Our starting design is a 79-residue, three-helix minibinder, and its target is a Bacteroidota protein annotated as a nuclear pore complex subunit.

The target sequence: MKELKIESTPRTPFLHFDPNTGRLEMKGRSTPDNALGFFKKLFEWLAEYKLYPNKETALHIQLEYFNTSSSKCLFDIFKTLIELNGEKSKVSVVWYYNGEDDDMKETGDDYKSMINLPFTMVNTAEE

The starting binder: QRFLMEAIERMLERLKRAVEEGEATEQRIEQMFAMLEELMRMAGEFPSSEEERRELERFKRQFEELKERLRELRRRRRQ

This is the structural model for those sequences.
Amino acid sequence: MKELKIESTPRTPFLHFDPNTGRLEMKGRSTPDNALGFFKKLFEWLAEYKLYPNKETALHIQLEYFNTSSSKCLFDIFKTLIELNGEKSKVSVVWYYNGEDDDMKETGDDYKSMINLPFTMVNTAEE
Amino acid sequence: QRFLMEAIERMLERLKRAVEEGEATEQRIEQMFAMLEELMRMAGEFPSSEEERRELERFKRQFEELKERLRELRRRRRQ
Repeated sequence: MKELKIESTPRTPFLHFDPNTGRLEMKGRSTPDNALGFFKKLFEWLAEYKLYPNKETALHIQLEYFNTSSSKCLFDIFKTLIELNGEKSKVSVVWYYNGEDDDMKETGDDYKSMINLPFTMVNTAEE
Repeated sequence: QRFLMEAIERMLERLKRAVEEGEATEQRIEQMFAMLEELMRMAGEFPSSEEERRELERFKRQFEELKERLRELRRRRRQ
């Protein structure tokens, strides 16, 4: 199957989901007016990917900011990944945060506490 | 299933602190409400014992009480 690659806009993040490596990347800002509309392609991609996934799947999330409608979509992504995790694919999440961004760190900690997957927090702060 | 109920309980406690202490941003609090709402919805999608259903209903009541508490605190700040 083909990779999913969507370039960022001021209101939507960069997406790069590679089925051959199992690396799923989301980066930037997510404040779409219609979050469900933006994420629809991602959910359609995941539905096909689940049929023949890579043996290892890792979701890398590096969001500077996201609105609550994007948060609901992100939760549905996590739910899909929990369902995928098993014998066919070992699934994990990597949450990147700027160490000076307390809100993003705490939000990642919250998801880590509620999502039953290996969930790694990575501080990207260089200053 | 028990993981979800434990997660809901932990998240409710975090949210109670955030609302009462007032140090979290309004946006952070809104995110916490949204996450907790989704977590409770997911817990309700799975078959559960009568006791688990009652426990979830208790959590939903606490959730609604926190929403009212937040509205009350916001009214006081406007005055």

The binder lies mainly along its second helix. Its Q27 and Q31 meet the target's Y65–F66 loop, its M35 and L39 cover a hydrophobic patch around target M114, and its R28 pairs with target E106 and D110. The first helix adds contacts alongside.

Every structure and every change in binding I describe comes from computation, with no measurement to confirm it. Mutations are always in the binder, and residues numbered 65 or higher are the target's unless I say otherwise.

## Mutant 1: Q27W/E38F

If I had to sum up the prediction for Q27W/E38F, it'd be much better. Q27 touched only target Y65, whereas the tryptophan spans Y65, F66, D103, M104 and T107 and hydrogen-bonds to the F66 backbone. F38 removes a negative charge near target D76 and rests against F75 and M114. Either mutation could be responsible, and both go forward.

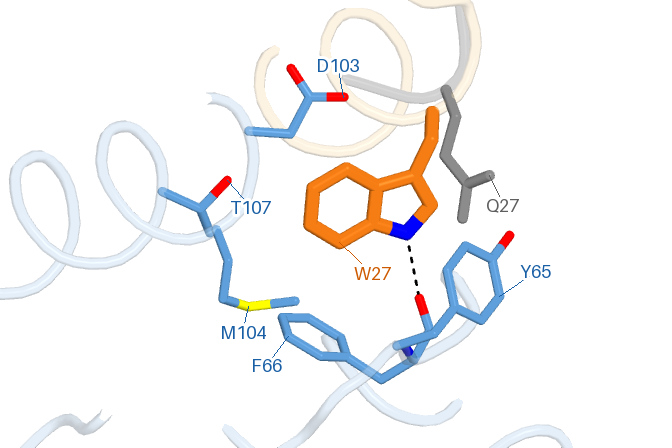
Q27W, with the old side chain gray, the new one orange, and target Y65, F66, D103, M104 and T107 blue. Each close-up shows one of several predicted models, with close polar atoms joined by dashes; the text goes by what most predictions agree on, which may be fewer bonds.

## Mutant 2: M11Y/R28Y

The M11Y/R28Y mutant's predicted grip is about the same as before. Both tyrosines hydrogen-bond to target D110, but R28's salt bridges to E106 and D110 disappear. The gains may offset the losses, and neither mutation is kept.

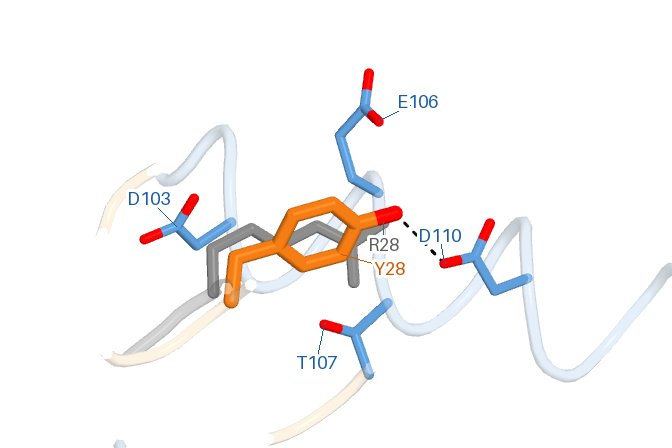
R28Y beside target D103, E106, T107 and D110.

## Mutant 3: W27N

For W27N, the prediction is unfavorable. Asparagine hydrogen-bonds to target Y65 but reaches none of the tryptophan's other partners. That suggests the broad ring is useful for the surface it covers, and W27 stays.

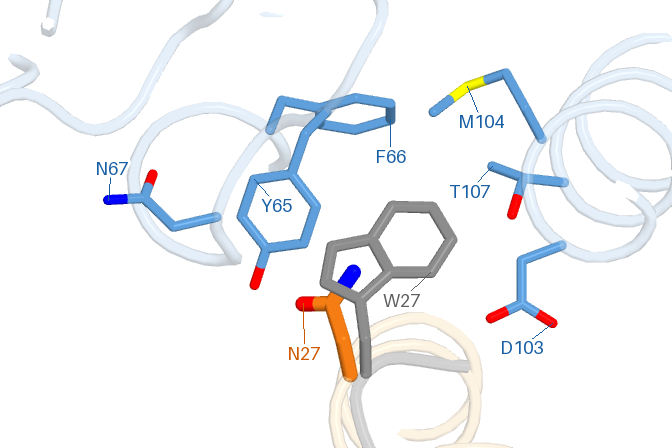
W27N among target Y65, F66, N67, D103, M104 and T107.

## Mutant 4: F3L/R14Q/R28W/M35V

With F3L/R14Q/R28W/M35V, computed affinity falls far below the best design so far. Both arginines paired with target D110, while F3 and M35 touched M114. Losing charge and hydrophobic bulk together could explain it, but the model cannot place this binder reliably, so I have no new contacts to inspect.

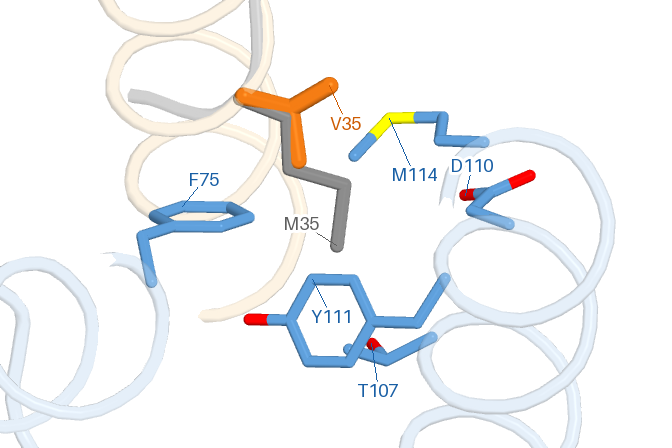
M35V with target F75, T107, D110, Y111 and M114.

## Mutant 5: M35F

Against the best design so far, M35F wins on predicted affinity. The ring keeps methionine's contacts with target F75, D110, Y111 and M114, and trades T107 for I115. Binder A7 and M11 now reach M114, although L39 lets go of it. The patch seems to fit better in this setting, and F35 goes forward.

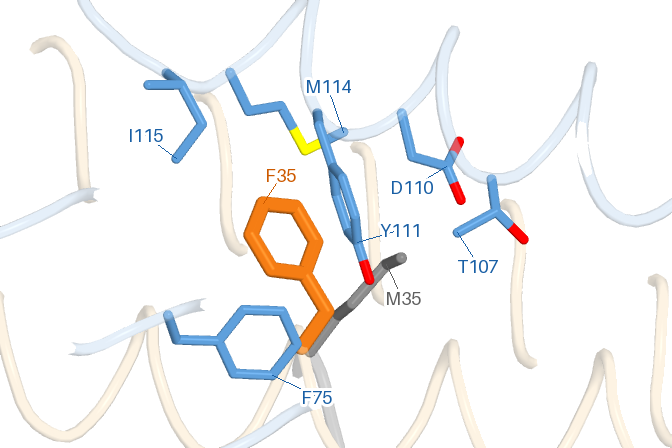
M35F with target F75, T107, D110, Y111, M114 and I115.

## Mutant 6: F3Y/W27F/R28Q/Q31R

The F3Y/W27F/R28Q/Q31R mutant is expected to bind much worse. No dependable bound arrangement emerges. Chemically, F27 lacks the ring NH that tryptophan can offer the target backbone, Q28 cannot form salt bridges, and R31 brings a long, charged side chain to the position that faced F66 and S71. I can't separate their effects.

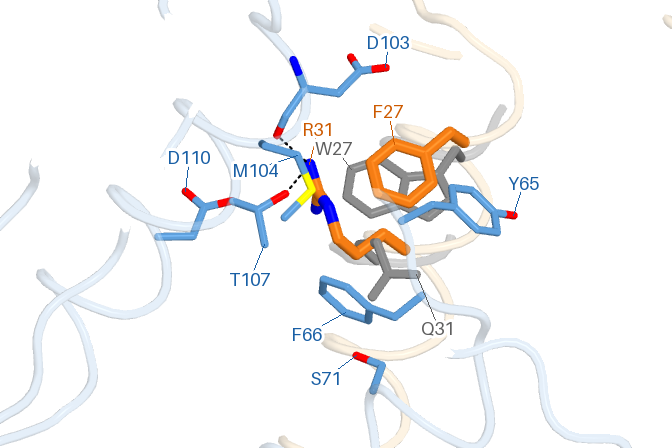
Q31R and W27F with target residues including Y65, F66, S71 and T107.

## Mutant 7: Q31D

My short verdict on Q31D, as modelled, is much worse. Glutamine lay against target F66 and hydrogen-bonded to S71; with aspartate, the binder's placement becomes uncertain. Aspartate is shorter, charged and unable to donate a side-chain hydrogen bond, any of which might matter. Here a single mutation shows how sensitive position 31 is.

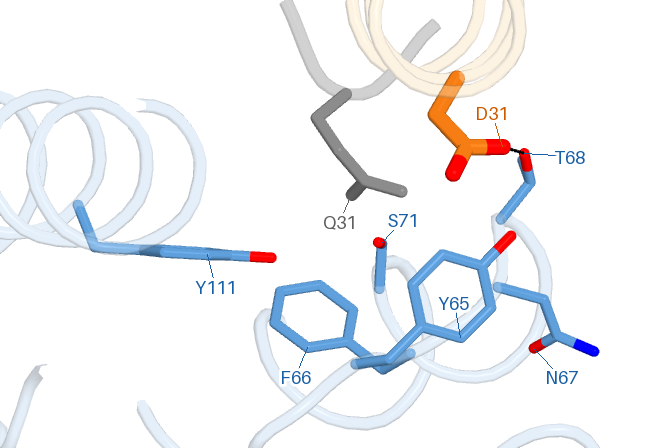
Q31D near target Y65, F66, N67, T68, S71 and Y111.

## Mutant 8: M11V/R28Q/E37I/R41Q

With M11V/R28Q/E37I/R41Q, the modelled grip is far looser. Q28 hydrogen-bonds to target D103 and E106, but the arginine's salt bridges are gone, as is the one from R41 to D76. V11 loses touch with D110 and M114, and position 37 has no lasting contact either way. Removing positive charges opposite an acidic surface plausibly contributes.

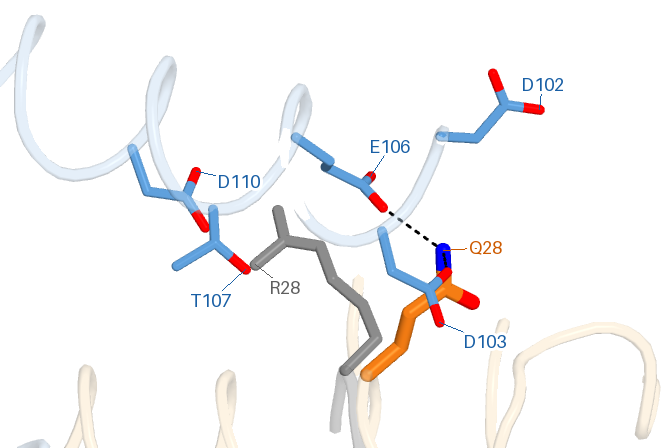
R28Q beside target D102, D103, E106, T107 and D110.

## Mutant 9: T25K/E30Y/Q31N/F38I

T25K/E30Y/Q31N/F38I is predicted to be strongly unfavorable. Yet K25 gains a salt bridge to target D101, N31 hydrogen-bonds to the backbone around F66, and I38 touches K72 as well as F75. Position 30 still only grazes T68. One possible cost is indirect: binder W27 loses its hydrogen bond to F66 and its contact with T107.

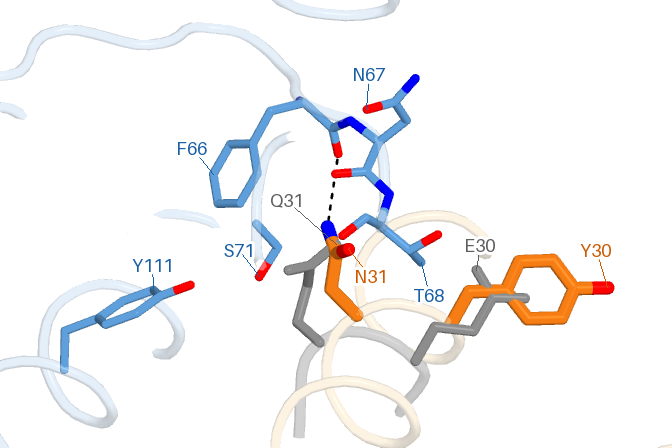
Q31N and E30Y with target F66, N67, T68, S71 and Y111.

## Mutant 10: A34E/E45D

For A34E/E45D, computed affinity stays roughly level. E34 leans on target T68, K72 and F75, where alanine hardly reached the surface, and D45 preserves the salt bridge to K79. The extra contact brings no evident benefit, so neither mutation is kept.

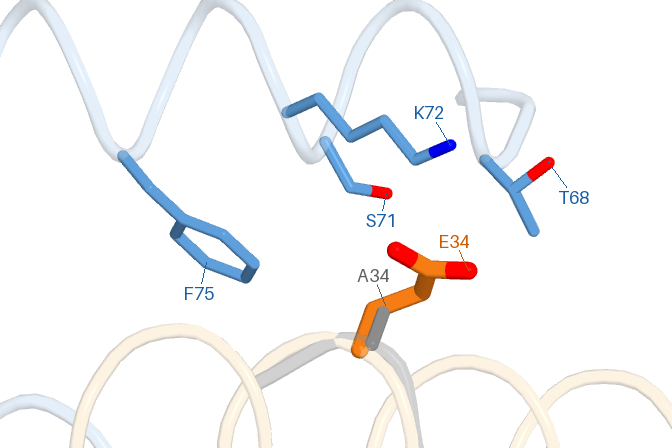
A34E facing target T68, S71, K72 and F75.

## Mutant 11: M5L/W27N

M5L/W27N loses to the best design so far on predicted affinity. Position 5 stays out of the interface, and N27 again retreats to target Y65 alone. Since W27N also lost by itself, the missing ring is the likely cause.

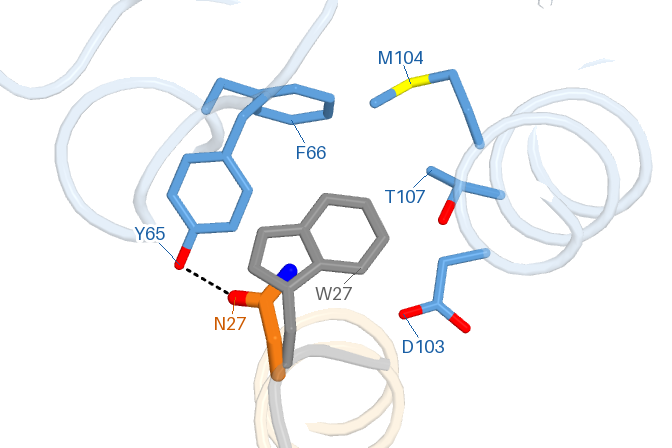
W27N with target Y65, F66, D103, M104 and T107.

## Mutant 12: R14K/F35A/M42E/F63Y

The R14K/F35A/M42E/F63Y mutant is predicted to bind better. M42 had no stable partner by this stage, whereas E42 forms a salt bridge with target K79. K14 keeps the bridge to D110, and binder Y63 remains outside the interface. Alanine at 35 retains only M114 of the ring's partners.

Elsewhere, binder E37 pairs with K72, Q31 hydrogen-bonds to T68, and L39 regains M114. These gains may outweigh the lost ring, or the smaller residue may let the helix settle differently. No mutation is isolated, and all four go forward.

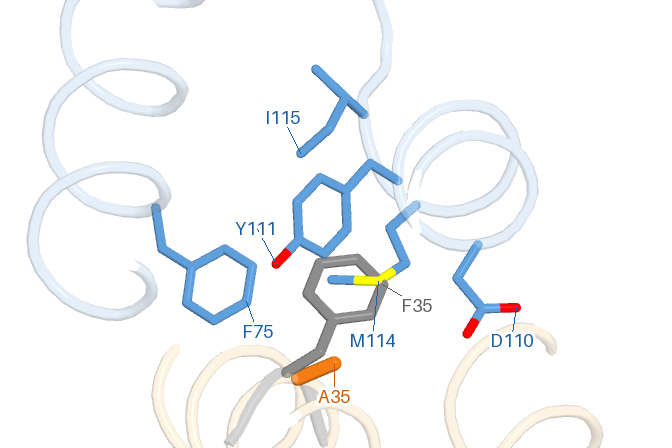
F35A with target F75, D110, Y111, M114 and I115.

## Mutant 13: M11L

In a word, the prediction for M11L is neutral. Leucine touches target D110 just as methionine did. Binder F3, A7 and A35 pick up hydrophobic contacts without a clear payoff, and M11 stays.

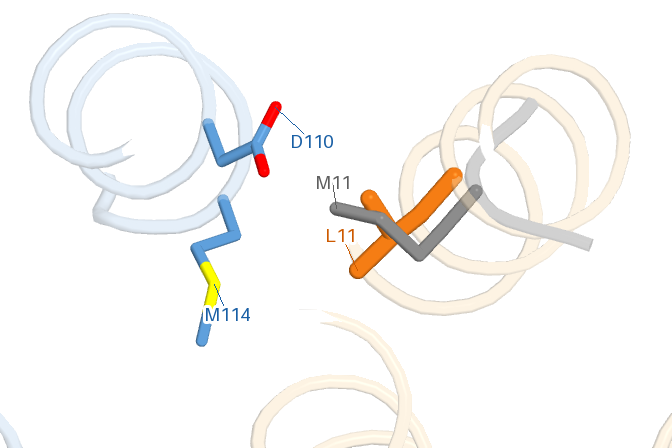
M11L beside target D110 and M114.

## Mutant 14: A34V/R78S

With A34V/R78S, the expected grip is hardly tighter or looser. Valine makes fuller contact with target S71, K72 and F75, while binder Q31 loses its hydrogen bond to T68, perhaps an even trade. Binder position 78 has no persistent partner before or after. Neither mutation goes forward.

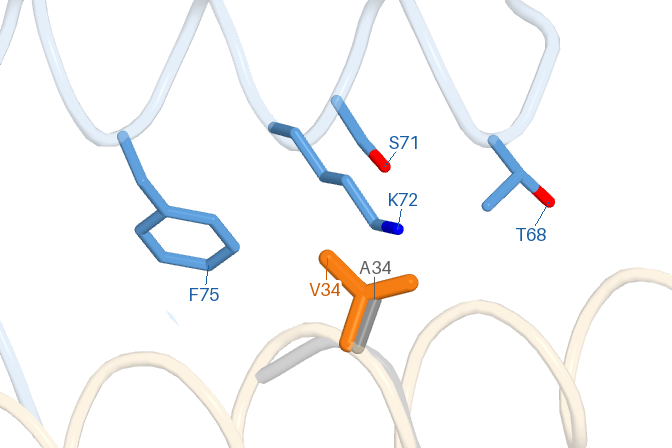
A34V facing target T68, S71, K72 and F75.

## Mutant 15: Q31M/A34M/A35Q/L39Q

Q31M/A34M/A35Q/L39Q comes out unfavorable in the model. M31 touches more of the target but gives up the hydrogen bonds to T68 and S71. M34 reaches T68 and K72, and binder E37 loses its bridge to K72. Both new glutamines sit against hydrophobic M114, a possible mismatch even though Q35 hydrogen-bonds to the T107 backbone.

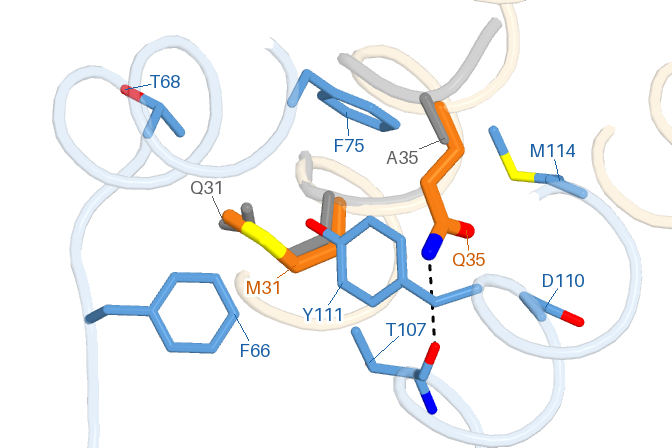
Q31M and A35Q with target residues including F66, T68, F75, T107 and M114.

## Mutant 16: E23K

For E23K, predicted affinity holds about steady. This loop position doesn't engage the target with either charge. Binder E37's bridge to K72 drops out, which suggests that pairing contributes little. E23 stays.

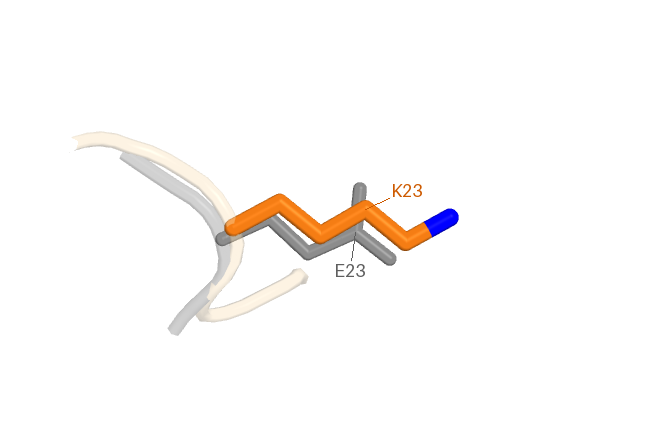
E23K, with no target residue close enough to be drawn.

## Mutant 17: R10Y/Q31H/L39V/E45R

Against the best design so far, R10Y/Q31H/L39V/E45R roughly ties on computed affinity. H31 trades hydrogen bonds to target T68 and S71 for one to the F66 backbone. Y10 settles against S113, and V39 keeps M114. R45 replaces a salt bridge with a like charge near K79. Gains and losses may cancel, and none of these mutations is kept.

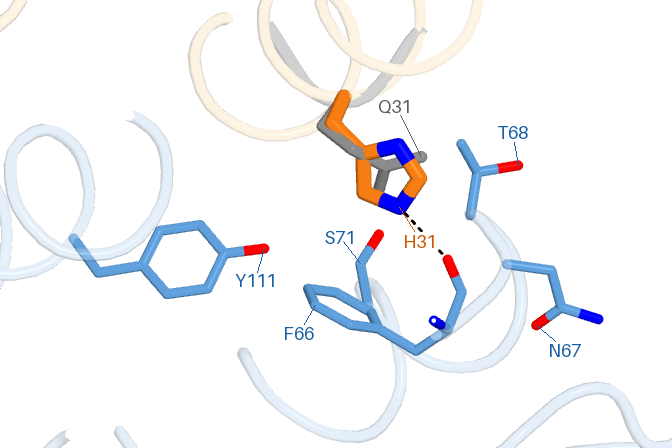
Q31H with target F66, N67, T68, S71 and Y111.

## What this target wants

The best design overall is mutant 12, predicted to bind far better than the start. It carries R14K/Q27W/M35A/E38F/M42E/F63Y.

Its sequence: QRFLMEAIERMLEKLKRAVEEGEATEWRIEQMFAALEFLMREAGEFPSSEEERRELERFKRQYEELKERLRELRRRRRQ

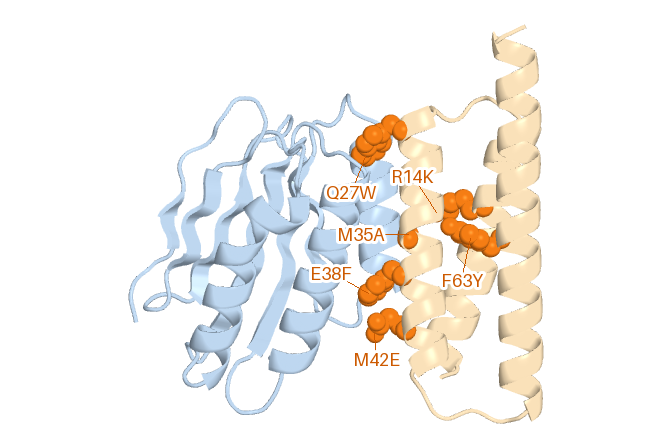
The final complex, with the target pale blue, the binder pale orange, and side chains that differ from the start as orange spheres.

The predictions favor an interface carried by the binder's second helix. At 27 they favor tryptophan, spanning the target's Y65–F66 loop and the helix from D103 to T107. At 31 they favor glutamine, neutral and able to hydrogen-bond to T68 and S71, with histidine tolerated in one combination. Single mutations give the clearest warnings: avoid asparagine at 27 and aspartate at 31.

Over target F75 and M114, the favored side chains are nonpolar, at binder positions 35, 38 and 39. Bulk at 35 appears optional, since phenylalanine helps by itself and yet the best design has alanine.

Around that patch, the predictions favor complementary charges: positive at binder 14, 28 and 41, facing target D110, E106 and D76, and negative at 42 and 45, facing K79. This evidence comes from combined mutations, so I hold it more loosely, but both mutants that strip two of those positive charges fare much worse. Finally, larger side chains at 34 add contacts with no predicted gain, so touching more of this target is not enough by itself.